Target, an ArsR-family transcriptional regulator from Alicyclobacillus: MNSRAKDTVQGTAWDGLAVLCERQRLRIVEALSNGERCAAELSATLGIRQNTLSHHIKVLRDYELIRVRRDPDDQRWLYYSINEAKLRRLGHTLMRLADNARSAEETVERPKAATT

Starting binder, a 114-residue nanobody (VHH): QVQLQESGGGLVQAGGSLRLSCAASGSVSSKSSMGWYRQAPGKQREFVAISFNGIAFYAGSVKGRFTISRDNAKNTVYLQMNSLEPEDTAVYYCNVSGKRSRYWGQGTQVTVSA

Backbone model:
Amino acid sequence: MNSRAKDTVQGTAWDGLAVLCERQRLRIVEALSNGERCAAELSATLGIRQNTLSHHIKVLRDYELIRVRRDPDDQRWLYYSINEAKLRRLGHTLMRLADNARSAEETVERPKAATT
Amino acid sequence: QVQLQESGGGLVQAGGSLRLSCAASGSVSSKSSMGWYRQAPGKQREFVAISFNGIAFYAGSVKGRFTISRDNAKNTVYLQMNSLEPEDTAVYYCNVSGKRSRYWGQGTQVTVSA
């Protein structure tokens, strides 16, 4: 059975989107959108076991979807927060796909969404 | 910026109860998380409870025994601790967290004797 070929998900932007498409990682990113959290807080608020959460946190960190900082007084304590710039870049990737499809259909109609 | 003052700690026998209070001064959004953490000697600080968006969440080790509540008008968070065990002995810290910031109190000692 042929799994996905490398060339259907290529580049950093596609890897980031693929990482986000996992339900628990989306929940983690959403929880971080309102403020930084430590792993214990995420585990408690999302109902995710700590070892499962640790795996997802590592993936999110590796793809720079979240940032980490150490507590200044207890360096083993880590706080996670959203990487806004990275998320914006992923959002732009999705918008480019939508724009391409609109151009192919064609007629020039510029954005009502820009009025907001 | 935000200053936090804990109170209500002390010595109690196992099975007893204590109520911790934490008053915040400075600007604290009602959307900020307020919570309680604890640190026993020689151990890492650990999460106890958080109040966020009107909802309370707890570490597994205290669920059912501890209750966090929040009075936004007084900028105060409380931790009612029931059925205390010697393993609950720690310095308890109040915390307020924002988008990329976290403020801590000085801590209040809770000691549970067997």
């Amino acid at each position: 059975m042929n799994s996905r070929a490398k060339d259907t998900v290529q580049g950093t932007a596609w890897d980031g989107l693929a990482v986000l498409c996992e339900r628990q990682r989306l929940r983690i990113v959403e929880a971080l959108s309102n403020g930084e959290r430590c792993a214990a807080e995420l585990s408690a608020t999302l109902g995710i076991r700590q070892n499962t959460l640790s795996h997802h946190i590592k993936v999110l960190r590796d793809y720079e979807l979240i940032r980490v900082r150490r507590d200044p007084d207890d360096q083993r304590w880590l706080y996670y927060s959203i990487n806004e710039a990275k998320l914006r870049r992923l959002g732009h990737t999705l918008m480019r796909l939508a724009d391409n499809a609109r151009s192919a259909e064609e007629t020039v109609e510029r954005p009502k969404a820009a009025t907001t | 910026q935000v200053q936090l003052q804990e109170s209500g700690g002390g010595l109690v026998q196992a099975g007893g109860s204590l109520r911790l209070s934490c008053a915040a001064s400075g600007s604290v959004s009602s959307k900020s998380s307020m919570g309680w953490y604890r640190q026993a000697p020689g151990k890492q600080r650990e999460f106890v409870a958080i109040s966020f968006n009107g909802i309370a969440f707890y570490a597994g080790s205290v669920k059912g025994r501890f209750t966090i509540s929040r009075d936004n008008a007084k900028n105060t968070v409380y931790l009612q601790m029931n059925s205390l065990e010697p393993e609950d002995t720690a310095v308890y810290y109040c915390n307020v967290s924002g988008k990329r910031s976290r403020y801590w109190g000085q801590g209040t000692q809770v000691t549970v004797s067997a």

The site centered on the target's loop from N34 to C38 and the neighboring helix face of A40, E41, A44 and T45, bordered by strand residues including R67, R69, W77 and Y79. The nanobody's CDR3 hydrogen-bonded to the backbone of target E36, while CDR2 and the framework residues Y37 and F47 covered the helix.

Nothing here was measured: every structure and every effect is a prediction. Numbering runs sequentially along each chain and follows no antibody scheme. All mutations are in the nanobody, and each mutant was built on and compared with the incumbent, the best design up to that point.

## Mutant 1: F57W+N95A+G98E+K99D

In the computational screen, F57W+N95A+G98E+K99D was predicted to weaken binding. In the starting design, CDR2's F57 lay against target A44 and T45. In CDR3, N95 grazed target E41, and G98 and K99 made backbone hydrogen bonds with target E36. The mutant could not be placed reliably. Adding acids beside a target glutamate may have caused repulsion, but the four mutations could not be judged separately.

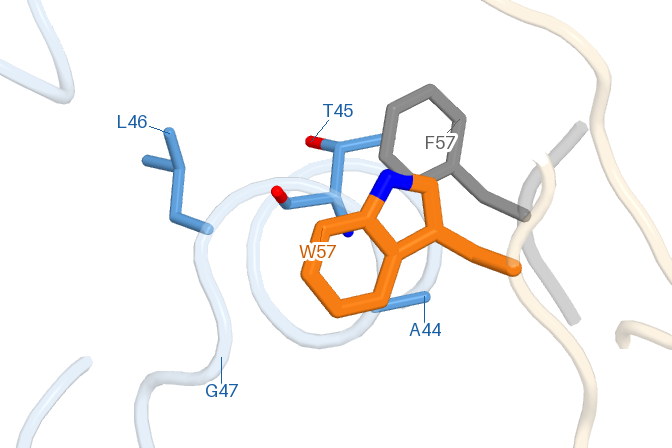
F57W beside target A44, T45, L46 and G47, with the old side chain gray, the new one orange and target residues blue. The close-ups each come from a single predicted structure, whose polar contacts are dashed; only those that persist from model to model count as bonds in the text.

## Mutant 2: R102G

In simulations of the complex, R102G was predicted to bind less favorably than the incumbent. CDR3's R102 had formed salt bridges with target E36 and E41, hydrogen-bonded to the E36 backbone and rested against target Y79. Glycine has no side chain to do any of that, which probably explains why no dependable pose emerged.

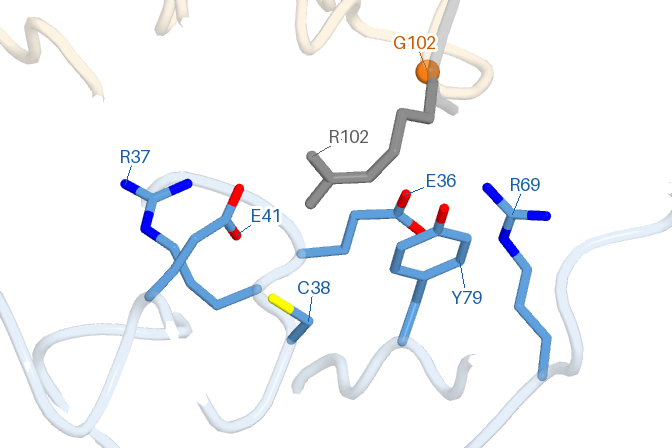
R102G laid onto the earlier design's pose, with target E36, R37, E41 and Y79.

## Mutant 3: R102S

The R102S variant showed poorer predicted binding, and its placement was uncertain. Serine can hydrogen-bond, but it is short and neutral, so it presumably could not bridge target E36 and E41 or reach Y79 as arginine had.

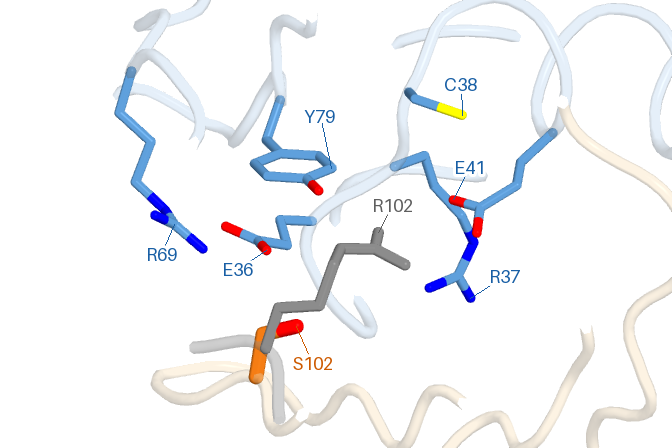
R102S laid onto the earlier design's pose, near target E36, E41, R69 and Y79.

## Mutant 4: Y58R

For Y58R, the predicted result was a neutral change. Y58 in CDR2 had only brushed target A44, so there was probably little to lose. The mutant's pose was too uncertain to say what the arginine did, and the incumbent stayed.

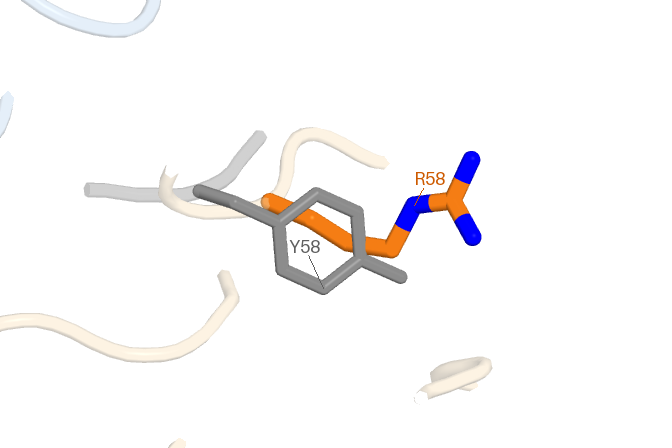
Y58R, with no target residue close enough to draw.

## Mutant 5: I50T+F52Y+F57Y+G98S

When I50T+F52Y+F57Y+G98S was introduced, modelled binding weakened. The three CDR2 residues had supplied packing: I50 against target E41, F52 against target N34, and F57 against target A44 and T45. G98 had bonded to the target's E36 backbone. Every replacement added a hydroxyl, which can be costly if buried without a partner, but no trustworthy complex emerged and no single mutation could be blamed.

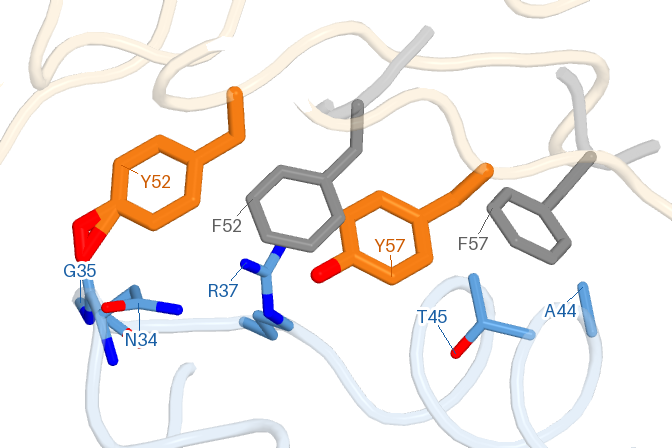
F52Y and F57Y with target N34, G35, R37, A44 and T45.

## Mutant 6: Y58I

Y58I was predicted to leave binding about the same, and it was not kept. Its pose was also unresolved. Still, similar outcomes for a charged and a branched nonpolar side chain suggested that the tyrosine's glancing contact with target A44 mattered little.

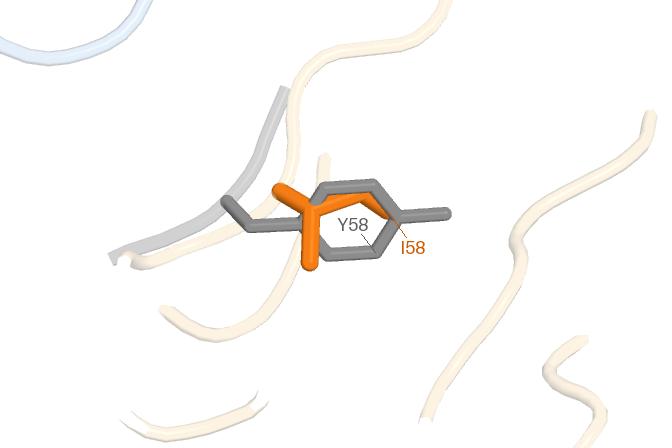
Y58I, with no target residue near enough to be shown.

## Mutant 7: F57Y

In simulations, F57Y was predicted to bind more favorably, and it became the incumbent. Tyrosine lay against target A44 and T45 just as phenylalanine had, so the contacts did not explain the gain. A ring plausibly suits these small helix side chains, and the hydroxyl may have been more comfortable facing solvent. The result also suggested that mutant 5 had suffered from its other mutations, or from their combination.

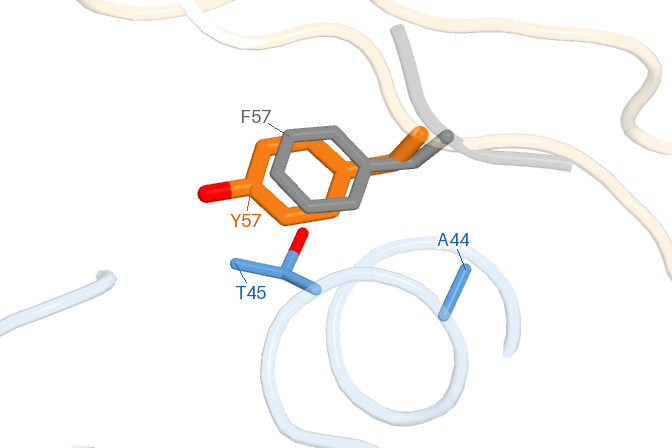
F57Y next to target A44 and T45.

## Mutant 8: R102V

The R102V variant showed far poorer predicted binding and had no well-defined pose. Valine offers some nonpolar surface, but no charge for target E36 and E41 and no side-chain hydrogen bond donor. Together with glycine and serine, it pointed to a need for arginine's reach and positive charge, though these mutants did not separate the two.

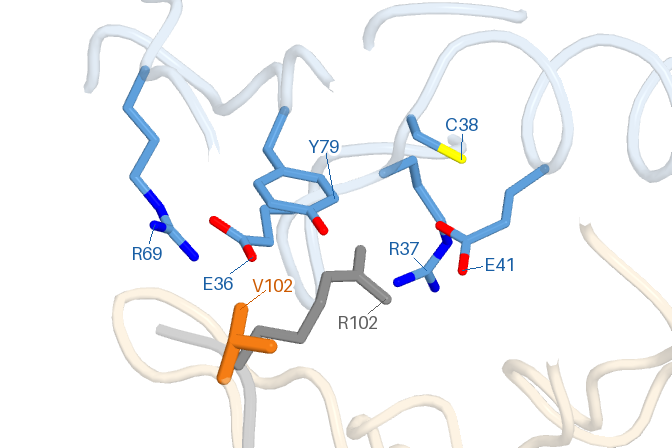
R102V laid onto the earlier design's pose, among target E36, C38, E41 and Y79.

## Mutant 9: S101G

The computed verdict on S101G was neutral, and the incumbent stayed. S101 in CDR3 had lightly touched target E36 and R69, whereas glycine made no lasting contact.

The surrounding contacts shifted. Binder G98 and K99 lost their backbone bonds with target E36, while S97 gained a bond to that backbone and both K31 and K99 settled against target N34. Binder R100 was also no longer close to the like-charged target R67. The gains and losses apparently cancelled.

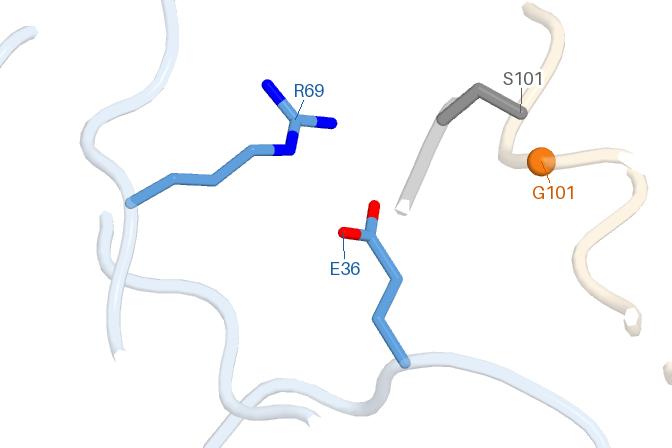
S101G with target E36 and R69.

## Mutant 10: F52I

With F52I introduced, modelled binding improved, and the mutation was carried forward alongside F57Y. In the incumbent, F52 had pressed against both target N34 and R37, while isoleucine kept only R37. The amount of contact therefore did not account for the gain. A compact, branched side chain may simply have fitted better along the arginine's nonpolar stem.

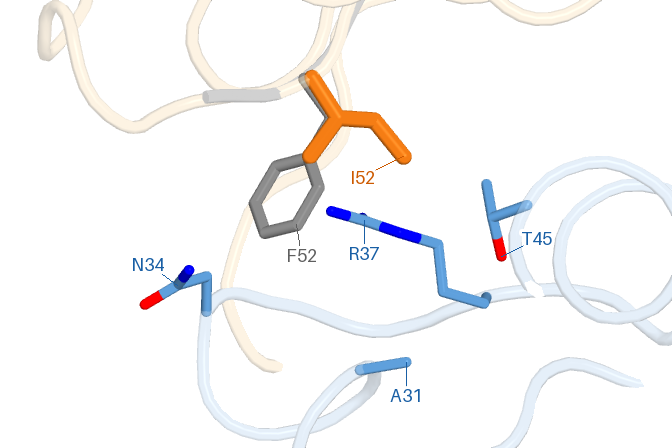
F52I with target A31, N34, R37 and T45.

## Mutant 11: K99P

K99P was predicted to weaken binding. Proline retained the backbone hydrogen bond with target E36, presumably through its carbonyl, since it has no amide hydrogen. The loss appeared in CDR1, where S33 no longer bonded to target R37. Stiffening CDR3 may have nudged the whole interface, and removing a positive charge near E36 could also have contributed.

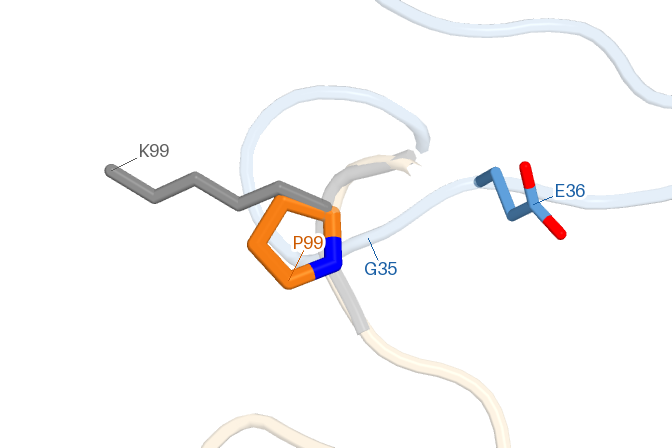
K99P beside target G35 and E36.

## Mutant 12: A56G+Y58F+N95M+G98K

In simulations, A56G+Y58F+N95M+G98K was predicted to bind more favorably, and all four mutations joined the incumbent. Their own contacts hardly changed. Position 56 stayed clear of the target, 58 still skimmed target A44, 95 still skimmed target E41, and 98 kept its backbone bond with target E36.

The new contacts came from CDR3 neighbors: S97 bonded to the target's E36 backbone, and the backbone of S101 bonded to E36 as well. The set may have seated CDR3 better against the target loop, but no individual mutation could take the credit.

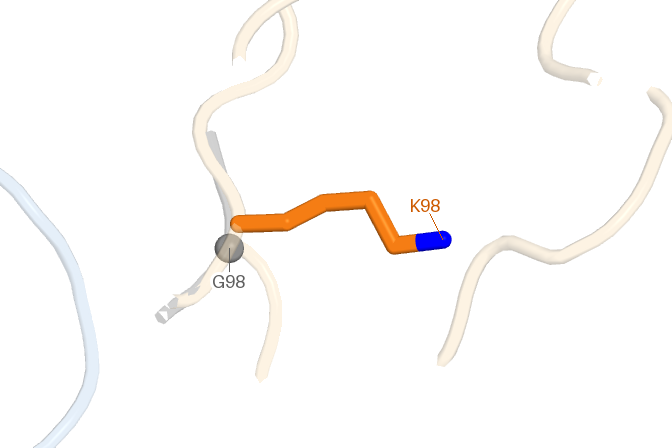
G98K, with no target residue within drawing range.

## Mutant 13: I52L+Y57F+K98M+K99I

The I52L+Y57F+K98M+K99I variant showed poorer modelled binding. Isoleucine at 52 had sat firmly on target R37, but leucine only grazed target N34, R37 and T45. Y57F kept the contacts with target A44 and T45 while undoing an earlier favorable mutation.

Positions 98 and 99 retained their backbone bonds with target E36. However, the salt bridge that K99 made with target E84 in the incumbent gave way to I99 packing against N34. Looser packing, lost charge and the missing hydroxyl were all plausible causes.

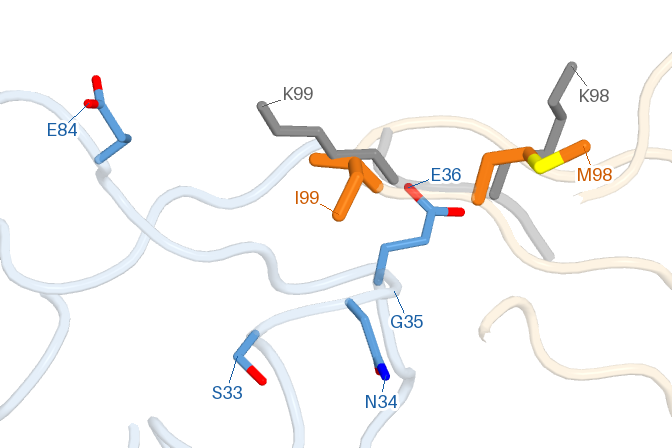
K99I and K98M with target S33, N34, G35, E36 and E84.

## Mutant 14: I50S

For I50S, the prediction was a large setback. I50 had packed against target E41, the glutamate also held by binder Y37 and R102. The mutant gave no credible pose, but a small polar serine probably left a gap over the nonpolar part of that side chain. Mutant 5, which carried threonine here among other mutations, was consistent with this reading.

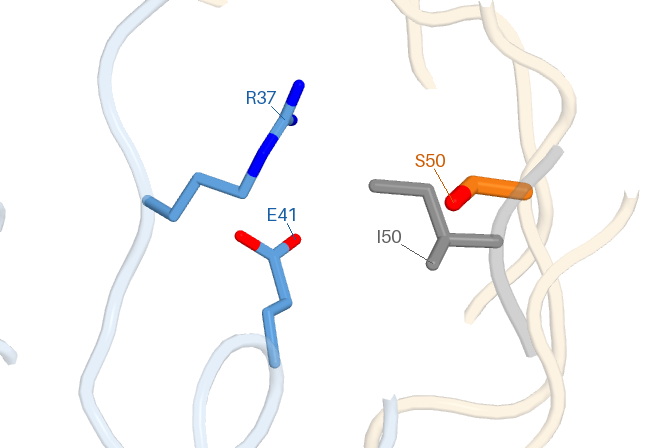
I50S with target R37 and E41.

## Mutant 15: M95R

When M95R was introduced, computed binding weakened sharply. M95 had made only slight contact with target E41, and an arginine near a glutamate might look attractive. Yet no reliable complex was found. Since binder R102 already paired with E41, a second bulky cation may have crowded or repelled it. Both incumbent residues at 95, asparagine and methionine, had been neutral.

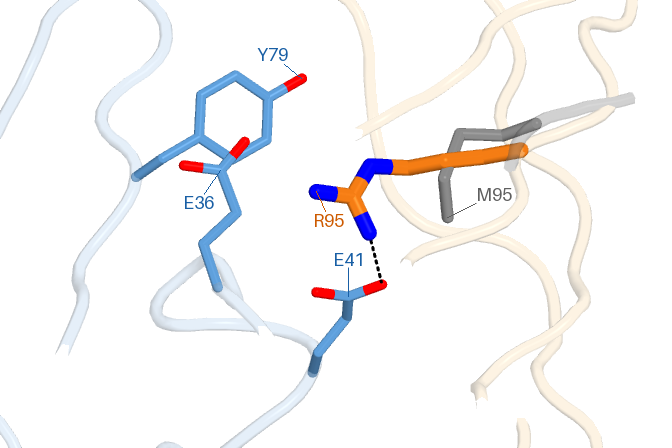
M95R near target E36, E41 and Y79.

## Mutant 16: K31P

K31P was predicted to weaken binding greatly. K31 in CDR1 had just reached target N34, and proline had no consistent contact. That small loss came with changes in CDR3, where the backbones of K98 and S101 both lost their hydrogen bonds with target E36. Proline may have reshaped CDR1 and disturbed the neighboring loop, so a residue with little direct contact could still matter.

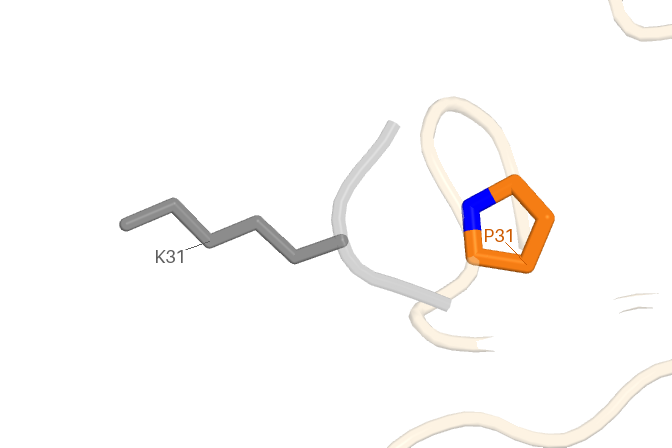
K31P with the old binder laid onto the new pose and no target residue close enough to draw.

## Mutant 17: Y57R

In simulations, Y57R was predicted to bind less favorably than the incumbent. Arginine still lay against target A44 and T45, so the contacts alone did not explain the drop. A flexible, charged chain was probably a poorer match than a flat ring for this uncharged patch.

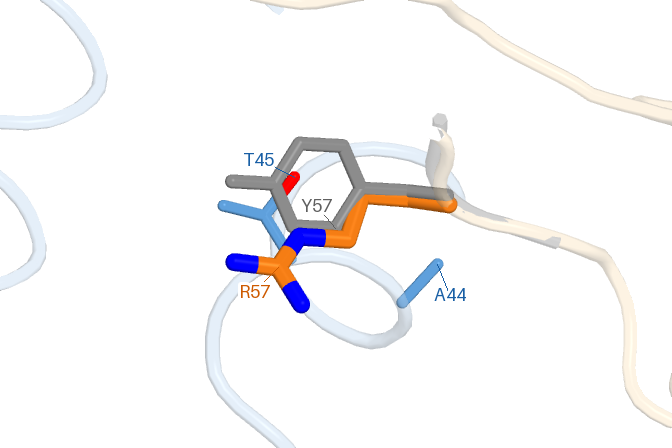
Y57R against target A44 and T45.

## The best design and what the target favors

The best design was mutant 12, carrying F52I+A56G+F57Y+Y58F+N95M+G98K relative to the start. Its predicted binding was far better than that of the starting nanobody, although its modelled interface was only moderately certain.

Final sequence: QVQLQESGGGLVQAGGSLRLSCAASGSVSSKSSMGWYRQAPGKQREFVAISINGIGYFAGSVKGRFTISRDNAKNTVYLQMNSLEPEDTAVYYCMVSKKRSRYWGQGTQVTVSA

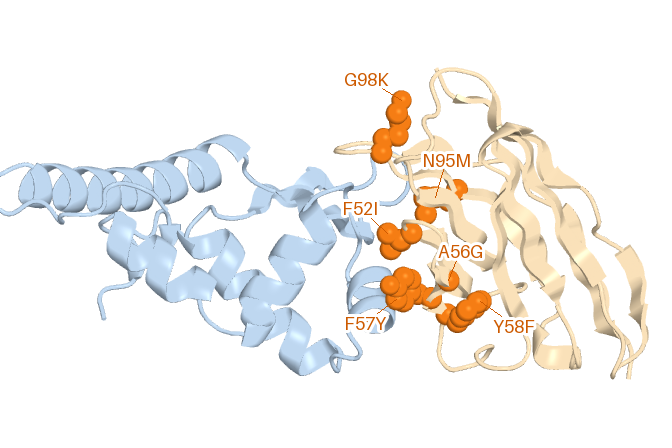
The whole final complex, with the target pale blue, the binder pale orange and side chains that differ from the start as orange spheres.

The predictions favored a binder built around target E36 and E41. Arginine at binder position 102 bridged both and rested on target Y79, while CDR3 residues 97, 98, 99 and 101 hydrogen-bonded with E36, largely through backbone atoms. Lysine at 99 also reached target E84, though that salt bridge was never tested in isolation.

In CDR2, the predictions favored isoleucine at 50 against target E41, isoleucine at 52 against target R37, and tyrosine at 57 over target A44 and T45. Position 58 appeared tolerant. Binder S33 bonded to target R37, Y37 bonded to target E41, and F47 covered the helix, but none of these three was varied.

The predictions argued against short neutral residues at 102, serine at 50, arginine at 57 or 95, and proline at 31 or 99. Acidic or nonpolar pairs at 98 and 99 also looked unfavorable, with the caveat that they were only tried alongside other mutations.